# Mutations in a nanobody designed against HypA

The target, hydrogenase maturation factor HypA from an Acidobacteriota bacterium, presents a largely helical site where aliphatic side chains lie among serines, a histidine and acidic residues. A binder must cover the nonpolar surface without burying polar groups that have no hydrogen-bond partner.

Target sequence: MEPWIQEFKLHELSIVSSVLDQLDELKKQHEGAVFSKVGLRVGELAGVDVDCLRFGFEAVVKDTHWERLALEIEQVPRRQRCPACSEEFRAENWATTCPKCGETETVVVAGQELEIAYVEVEE

Starting nanobody (VHH): QVQLVESGGGLVQAGGSLRLSCAASGSISPSDVVGWYRQAPGKQRELVAAITYGGSPLYADSVKGRFTISRDNAKNTVYLQMNSLKPGDTAVYYCNLIRNLLRDSEEYWGQGTQVTVSS

Computed backbone of the complex, before any changes:
């Protein structure tokens, strides 16, 4: 048994609740709209287990007015930029050193996302 | 700011029942998720059950069918009904509230309530 996975389930469940609350607000502003899909961008560094996120989403929407809402997740890889030479690179295994010039203090430019990217509406 | 107060723990014989309560004070958000965790001596804390503001429950496999989580939004209180208790359910039970605003999150814990199941 992996107890730390259960702790991730609660975190991911709270993300789902927040997303659905935002969709409920958006639906109030667009009467008559039927939302068919919500797309999320989830960065590698967001601290989110995407499988748990999918599981939590399915559990929360079941037997609600959101039951037929589909979830799509775009996983965004971690990328860094070197401020010294402007090289952008995929950071792997916690290695953040610029592969071109050796600068050790590079900055994250992608991989921290946790956001609603789009909502699909049925006609 | 949210404060969580657990109650309902105690000593019970195997096969018995207890009902835990987690009363939340302070502001309420529709994004709130309340969970019950438990931690036995020498073991890691594990999620037992969780419930969303809208009432959608989630259970660990080890308690499914025996435990029921529910909430009363008027009292801002979450309950854990524990039936068919086993000695393996002995632990300190903690109430946890997570509020996720996507950009920001808040997490609150109660101080815990002891549940002891004798054989």
């Amino acid at each position: 048994m992996e107890p730390w996975i259960q702790e991730f389930k609660l975190h991911e469940l709270s993300i789902v609740s927040s997303v659905l609350d935002q969709l409920d607000e958006l639906k109030k502003q667009h009467e008559g709209a039927v939302f068919s899909k919500v797309g999320l961008r989830v960065g590698e560094l967001a601290g989110v287990d995407v499988d748990c996120l999918r599981f939590g989403f399915e559990a929360v929407v079941k037997d609600t007015h959101w039951e037929r809402l589909a979830l799509e997740i775009e996983q965004v890889p971690r990328r860094q930029r070197c401020p010294a030479c402007s090289e952008e690179f995929r950071a792997e295994n916690w290695a953040t050193t610029c592969p071109k010039c050796g600068e050790t203090e590079t900055v994250v430019v992608a991989g921290q996302e946790l956001e609603i990217a789009y909502v699909e509406v049925e006609e | 700011q949210v404060q969580l107060v657990e109650s309902g723990g105690g000593l019970v014989q195997a096969g018995g029942s207890l009902r835990l309560s987690c009363a939340a004070s302070g502001s309420i958000s529709p994004s709130d998720v309340v969970g019950w965790y438990r931690q036995a001596p020498g073991k890691q804390r594990e999620l037992v059950a969780a419930i969303t503001y809208g009432g959608s429950p989630l259970y660990a496999d080890s308690v499914k069918g025996r435990f029921t989580i529910s909430r009363d939004n008027a009292k801002n209180t979450v309950y854990l009904q524990m039936n068919s208790l086993k000695p393996g359910d002995t632990a300190v039970y903690y109430c946890n509230l997570i509020r996720n605003l996507l950009r920001d999150s808040e997490e609150y814990w109660g101080q815990g309530t002891q549940v002891t199941v004798s054989s």

All structures and binding effects described here are computed, and none is measured. Numbering runs sequentially along each chain and follows no antibody scheme. Each mutant is built from, and compared with, the working design, meaning the best one so far. All mutations are in the binder.

(1) Under Leu58Tyr, the interface is predicted to become weaker. Leu58, in CDR2, rests against target Phe55, whereas the mutant cannot be placed on the target reliably. The longer, rigid phenol may not fit where leucine does. Leu58 stays.

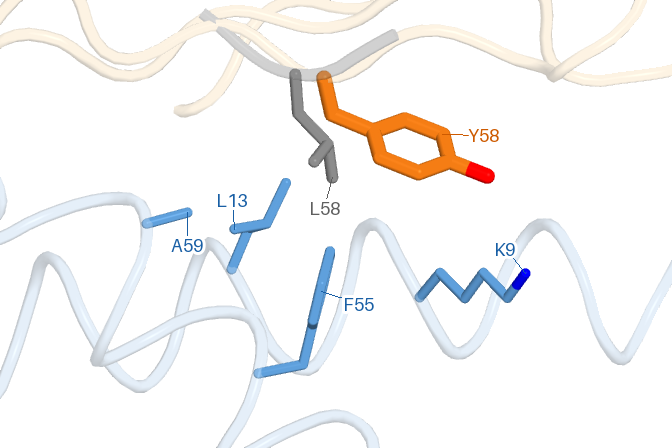
Leu58Tyr near target Lys9, Leu13, Phe55 and Ala59, with the old side chain gray, the new one orange and target residues blue. In every panel, a dashed line is a polar contact in that particular model; the text counts only contacts that most of the models share.

(2) The Gly35Ser variant is predicted to bind worse and is dropped. Gly35, in CDR1, only grazes target Leu10, and with serine the model finds no dependable binding mode. There may be too little room here for even a small side chain.

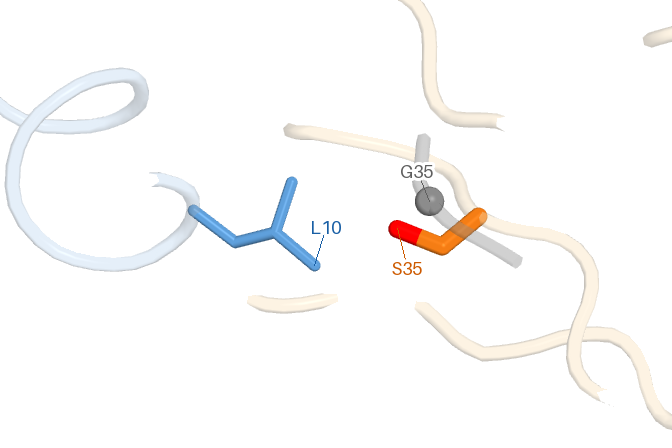
Gly35Ser beside target Leu10.

(3) Swapping in Ile98Glu gives a stronger binder in the model. Ile98, in CDR3, lies against target Leu10 and Ser14. Glutamate keeps both contacts and reaches target His11 with a hydrogen bond, although binder Thr52 loses touch with target Leu13. Its methylenes plausibly preserve the packing while its carboxylate serves the polar neighbour. Glu98 enters the working design.

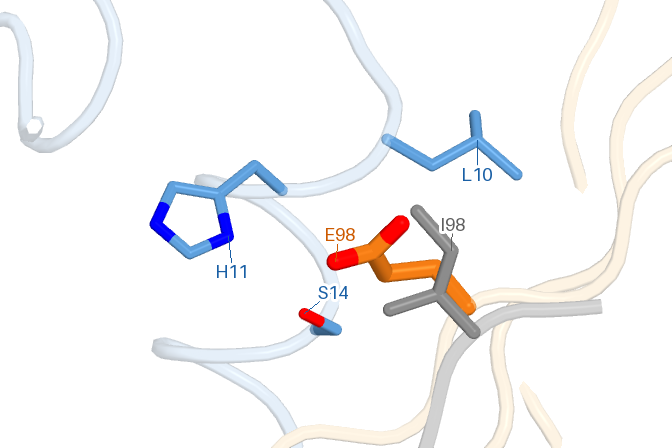
Ile98Glu with target Leu10, His11 and Ser14.

(4) With Val33Met/Gly35Ile, the predicted grip is far worse. In CDR1, Val33 sits against target Leu10, Leu13 and Ser14, and Gly35 skims Leu10. The double mutant has no trustworthy placement. Both mutations add bulk near the helix, so crowding is a reasonable inference, but their effects cannot be separated. Neither is kept.

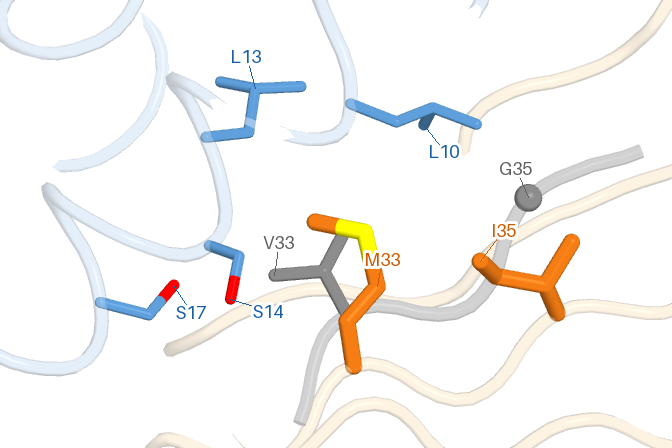
Val33Met/Gly35Ile near target Leu10, Leu13, Ser14 and Ser17.

(5) Under Gly35Asn, the computed interface becomes far weaker. Glycine's faint contact with target Leu10 again gives way to an uncertain complex. Serine, asparagine and, in a double mutant, isoleucine all accompany losses, suggesting that this position needs the space or backbone freedom that glycine provides. Gly35 stays.

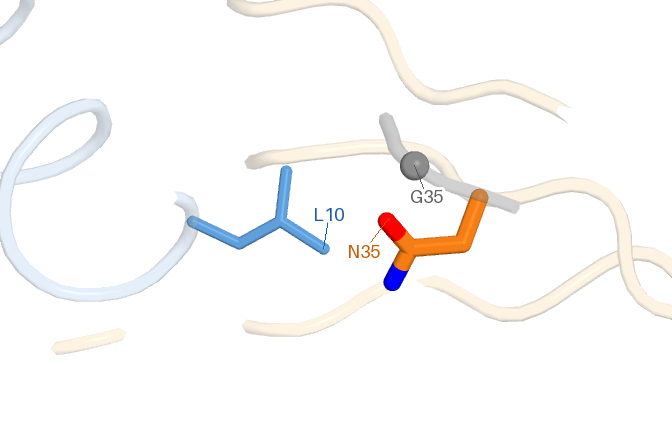
Gly35Asn beside target Leu10.

(6) The Leu101Asn/Ser105Glu variant is predicted to bind better and becomes the working design. Both positions are in CDR3. Leu101 only brushes target Ser18, and asparagine is similarly peripheral, near Ser18 and Gln22. Ser105 has no lasting contact, whereas Glu105 lies against target His11 and hydrogen-bonds to it. Binder Glu98 gives up its own bond to His11, and binder Leu102 gains target Ile15. The histidine thus changes partners, and neither mutation can be credited alone.

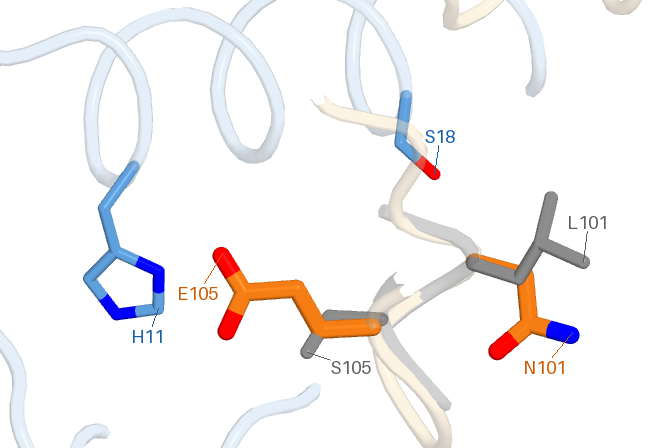
Leu101Asn/Ser105Glu with target His11 and Ser18.

(7) Swapping in Leu102Val leaves a far weaker binder in the model. Leu102, in CDR3, fills a mostly nonpolar patch formed by target Ile15, Ser18, Val19 and Leu114. Valine, one carbon shorter and branched nearer the backbone, holds none of these contacts and probably cannot reach. Binder Asn100 also loses its backbone hydrogen bond to target Ser18, and binder Leu47 leaves target Phe8. New bonds to target His11 and Ser14 do not compensate, so Leu102 stays.

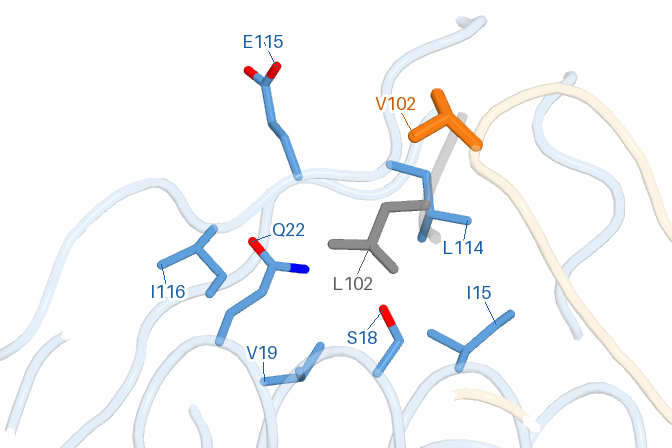
Leu102Val with target Ile15, Ser18, Val19, Gln22, Leu114, Glu115 and Ile116.

(8) With Thr52Val, the predicted grip is far better. Thr52, in CDR2, contacts target Val60, while valine contacts both Val60 and Leu13. Exchanging a hydroxyl for a methyl preserves the shape and probably suits these aliphatic partners better. Neighbouring binder Tyr53 now lies against target Ser17 and Leu20 and gains a backbone hydrogen bond to Ser17. Binder Pro30, Ser31 and Val33 lose contact with target Asp21, Ser18 and Leu13, respectively, suggesting a shift of the load from CDR1 to CDR2. Val52 is carried forward.

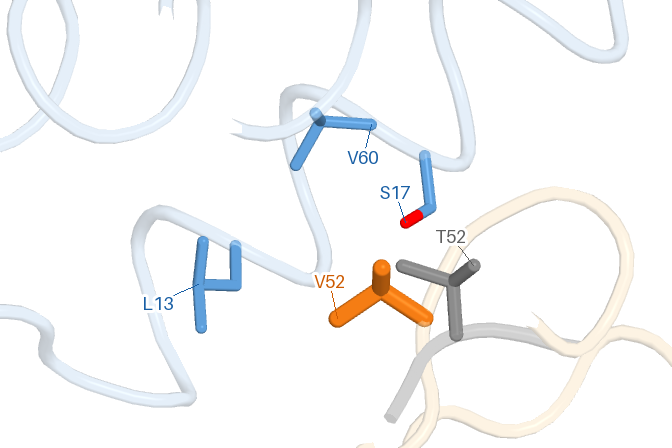
Thr52Val with target Leu13, Ser17 and Val60.

(9) Under Val34Thr, the modelled interface is neither stronger nor weaker. Both side chains at this CDR1 position make only marginal contact with target Leu10, which may be why the added hydroxyl matters little. Val34 stays.

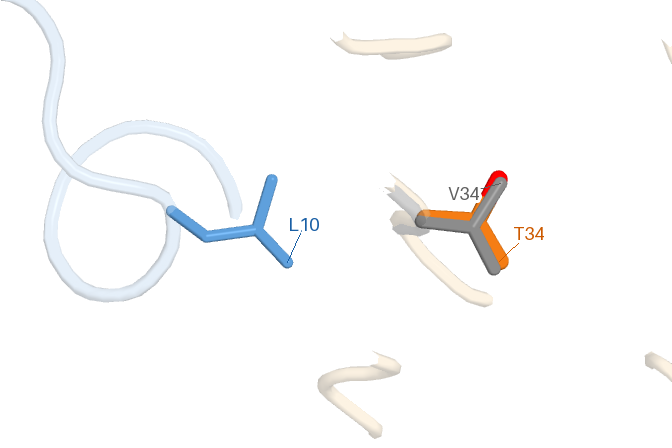
Val34Thr near target Leu10.

(10) The Gly54Leu variant brings no predicted gain or loss. Gly54, in CDR2, has no persistent contact, and leucine merely brushes target His65. Nonpolar bulk at this edge apparently buries too little surface to help. Gly54 stays.

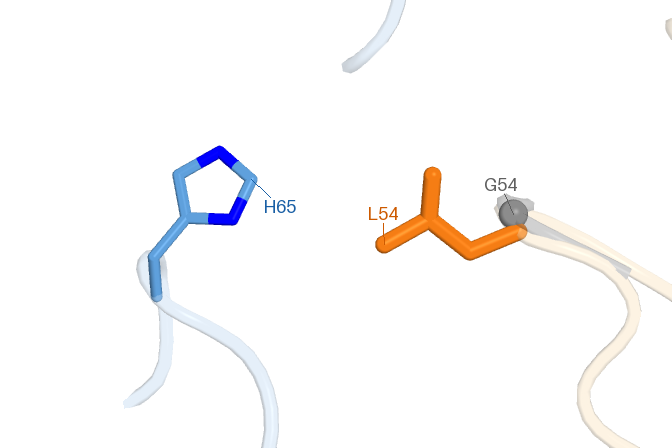
Gly54Leu near target His65.

(11) Swapping in Glu98Val leaves predicted binding about level with the working design. Valine keeps glutamate's contacts with target Leu10 and Ser14 but loses His11. With binder Glu105 now bonding to that histidine, a carboxylate at position 98 appears dispensable. Glu98 stays, as the mutation offers no gain.

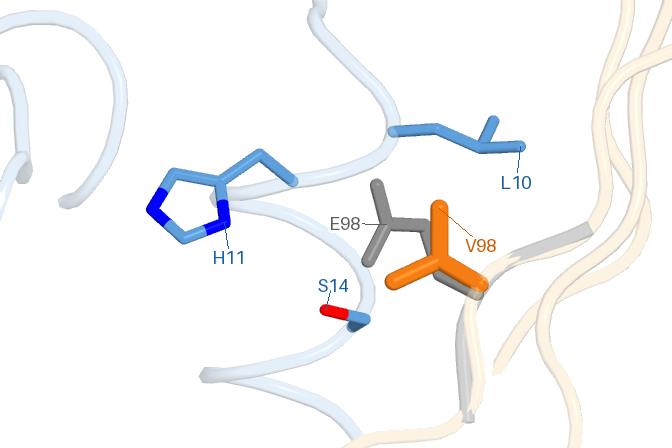
Glu98Val with target Leu10, His11 and Ser14.

(12) With Tyr53His/Leu102Tyr, the computed grip is far worse. Tyr53 spans target Ser17, Leu20, Asp21, Asp24, Val60, Thr64 and Trp66, hydrogen-bonding to Asp24 and Trp66 and making a backbone bond to Ser17. The smaller histidine only grazes Ser17 and Asp21. Leu102 contacts target Ile15, Ser18, Val19, Leu114 and Ile116, whereas tyrosine, perhaps too large, settles against none. Binder Asn100 and Asn101 also lose hydrogen bonds to target Ser14, Ser18 and Gln22, and a few new contacts elsewhere do not offset this. Two anchors are disrupted together, so their shares of the loss are unknown. Both mutations are dropped.

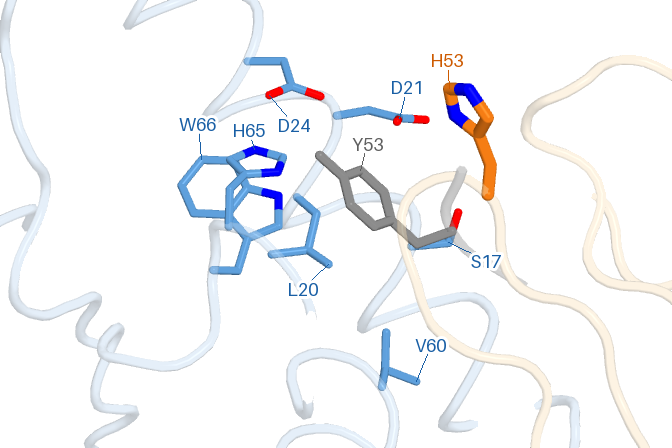
Tyr53His with target Ser17, Leu20, Asp21, Asp24, Val60, His65 and Trp66.

(13) Under Val33Asp, the interface is expected to become far weaker. Val33 rests on target Leu10 and Ser14, and the aspartate mutant yields no reliable complex. Burying a charge against leucine is probably costly. Together with the methionine double mutant, this suggests a preference for a compact nonpolar residue. Val33 stays.

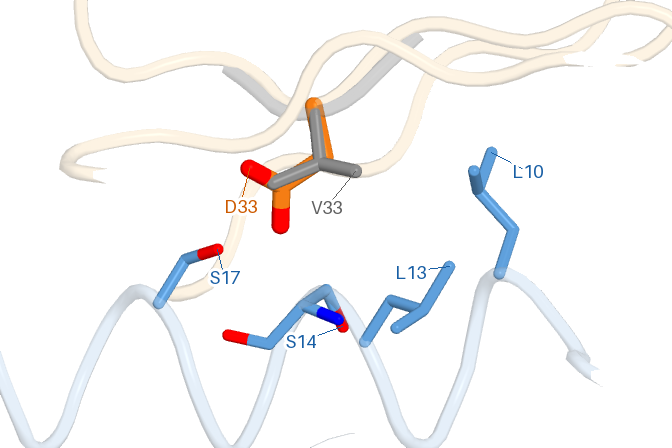
Val33Asp, laid onto the earlier design's pose, with target Leu10, Leu13, Ser14 and Ser17.

(14) The Glu98Leu variant is predicted to bind worse and is dropped. Like valine, leucine keeps target Leu10 and Ser14 and loses His11, so that loss alone does not explain the result. Here, binder Val33 and framework Tyr37 also lose contact with Leu10, including Tyr37's hydrogen bond to its backbone, despite a few gains elsewhere. The larger branched side chains, leucine and the original isoleucine, may fit this spot less well than compact valine or flexible glutamate.

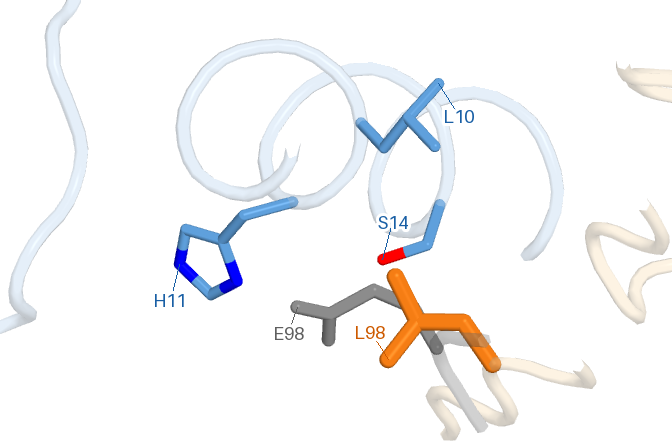
Glu98Leu with target Leu10, His11 and Ser14.

(15) Swapping in Val52Met gives a far weaker binder in the model. Methionine still contacts target Leu13 and Val60, as valine does. Elsewhere, binder Tyr37 loses its bond to the target Leu10 backbone, Leu47 leaves target Phe8, and Tyr53 leaves target Thr64, while binder Ser31 and Val33 gain contacts. The longer side chain may tilt the nanobody on the site. Comparison of threonine, valine and methionine suggests that this position needs to be both small and nonpolar. Val52 stays.

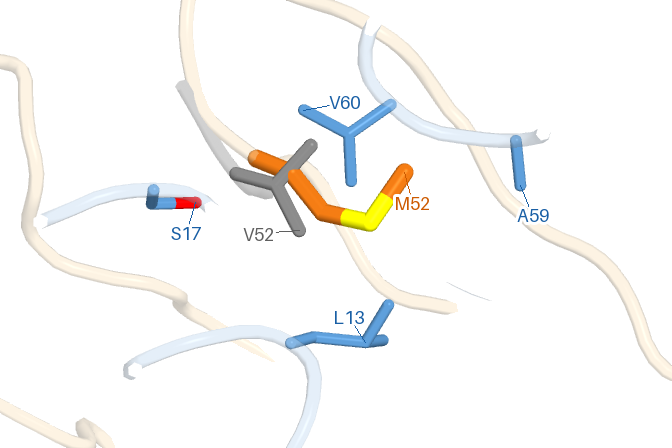
Val52Met with target Leu13, Ser17, Ala59 and Val60.

The best design overall is mutant 8, which carries Thr52Val/Ile98Glu/Leu101Asn/Ser105Glu. It is predicted to bind far better than the starting nanobody, and its interface is modelled with confidence.

Final sequence: QVQLVESGGGLVQAGGSLRLSCAASGSISPSDVVGWYRQAPGKQRELVAAIVYGGSPLYADSVKGRFTISRDNAKNTVYLQMNSLKPGDTAVYYCNLERNNLRDEEEYWGQGTQVTVSS

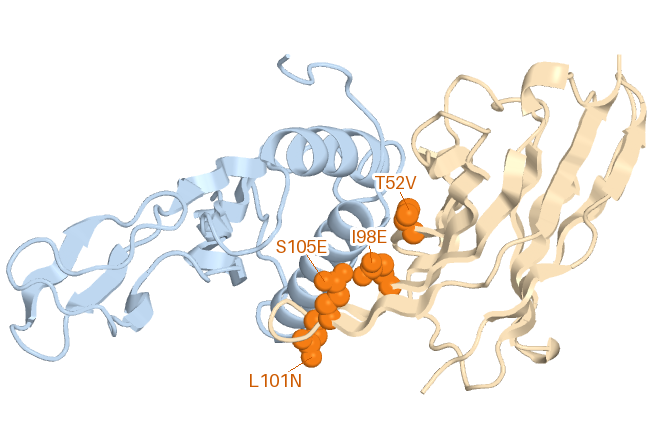
The final complex, with the target pale blue, the binder pale orange and side chains that differ from the start as orange spheres.

For this target, the predictions favor closely fitted side chains at a few binder positions. Position 52 calls for a small aliphatic residue against target Leu13 and Val60, and position 102 for leucine's reach into the patch around target Ile15, Val19, Leu114 and Ile116. Tyrosine at 53 combines broad packing with hydrogen bonds to target Asp24 and Trp66, although it is never varied alone. Target Leu10 is enclosed by binder Val33, Tyr37, Leu47, Asn96 and residue 98, with glycine preferred at 35, while binder Leu58 covers target Leu13 and Ala59.

On the polar side, the favored design offers target His11 a carboxylate from Glu105, and bonds to target Ser14, Ser18 and Gln22 through Asn100 and Asn101. With Glu105 present, glutamate and valine serve about equally at 98, and the mutations tried at 34 and 54 make little difference. The predictions argue against adding a side chain at 35, a charge at 33, a hydroxyl or extra length at 52, tyrosine at 58, leucine at 98, or a shorter side chain at 102.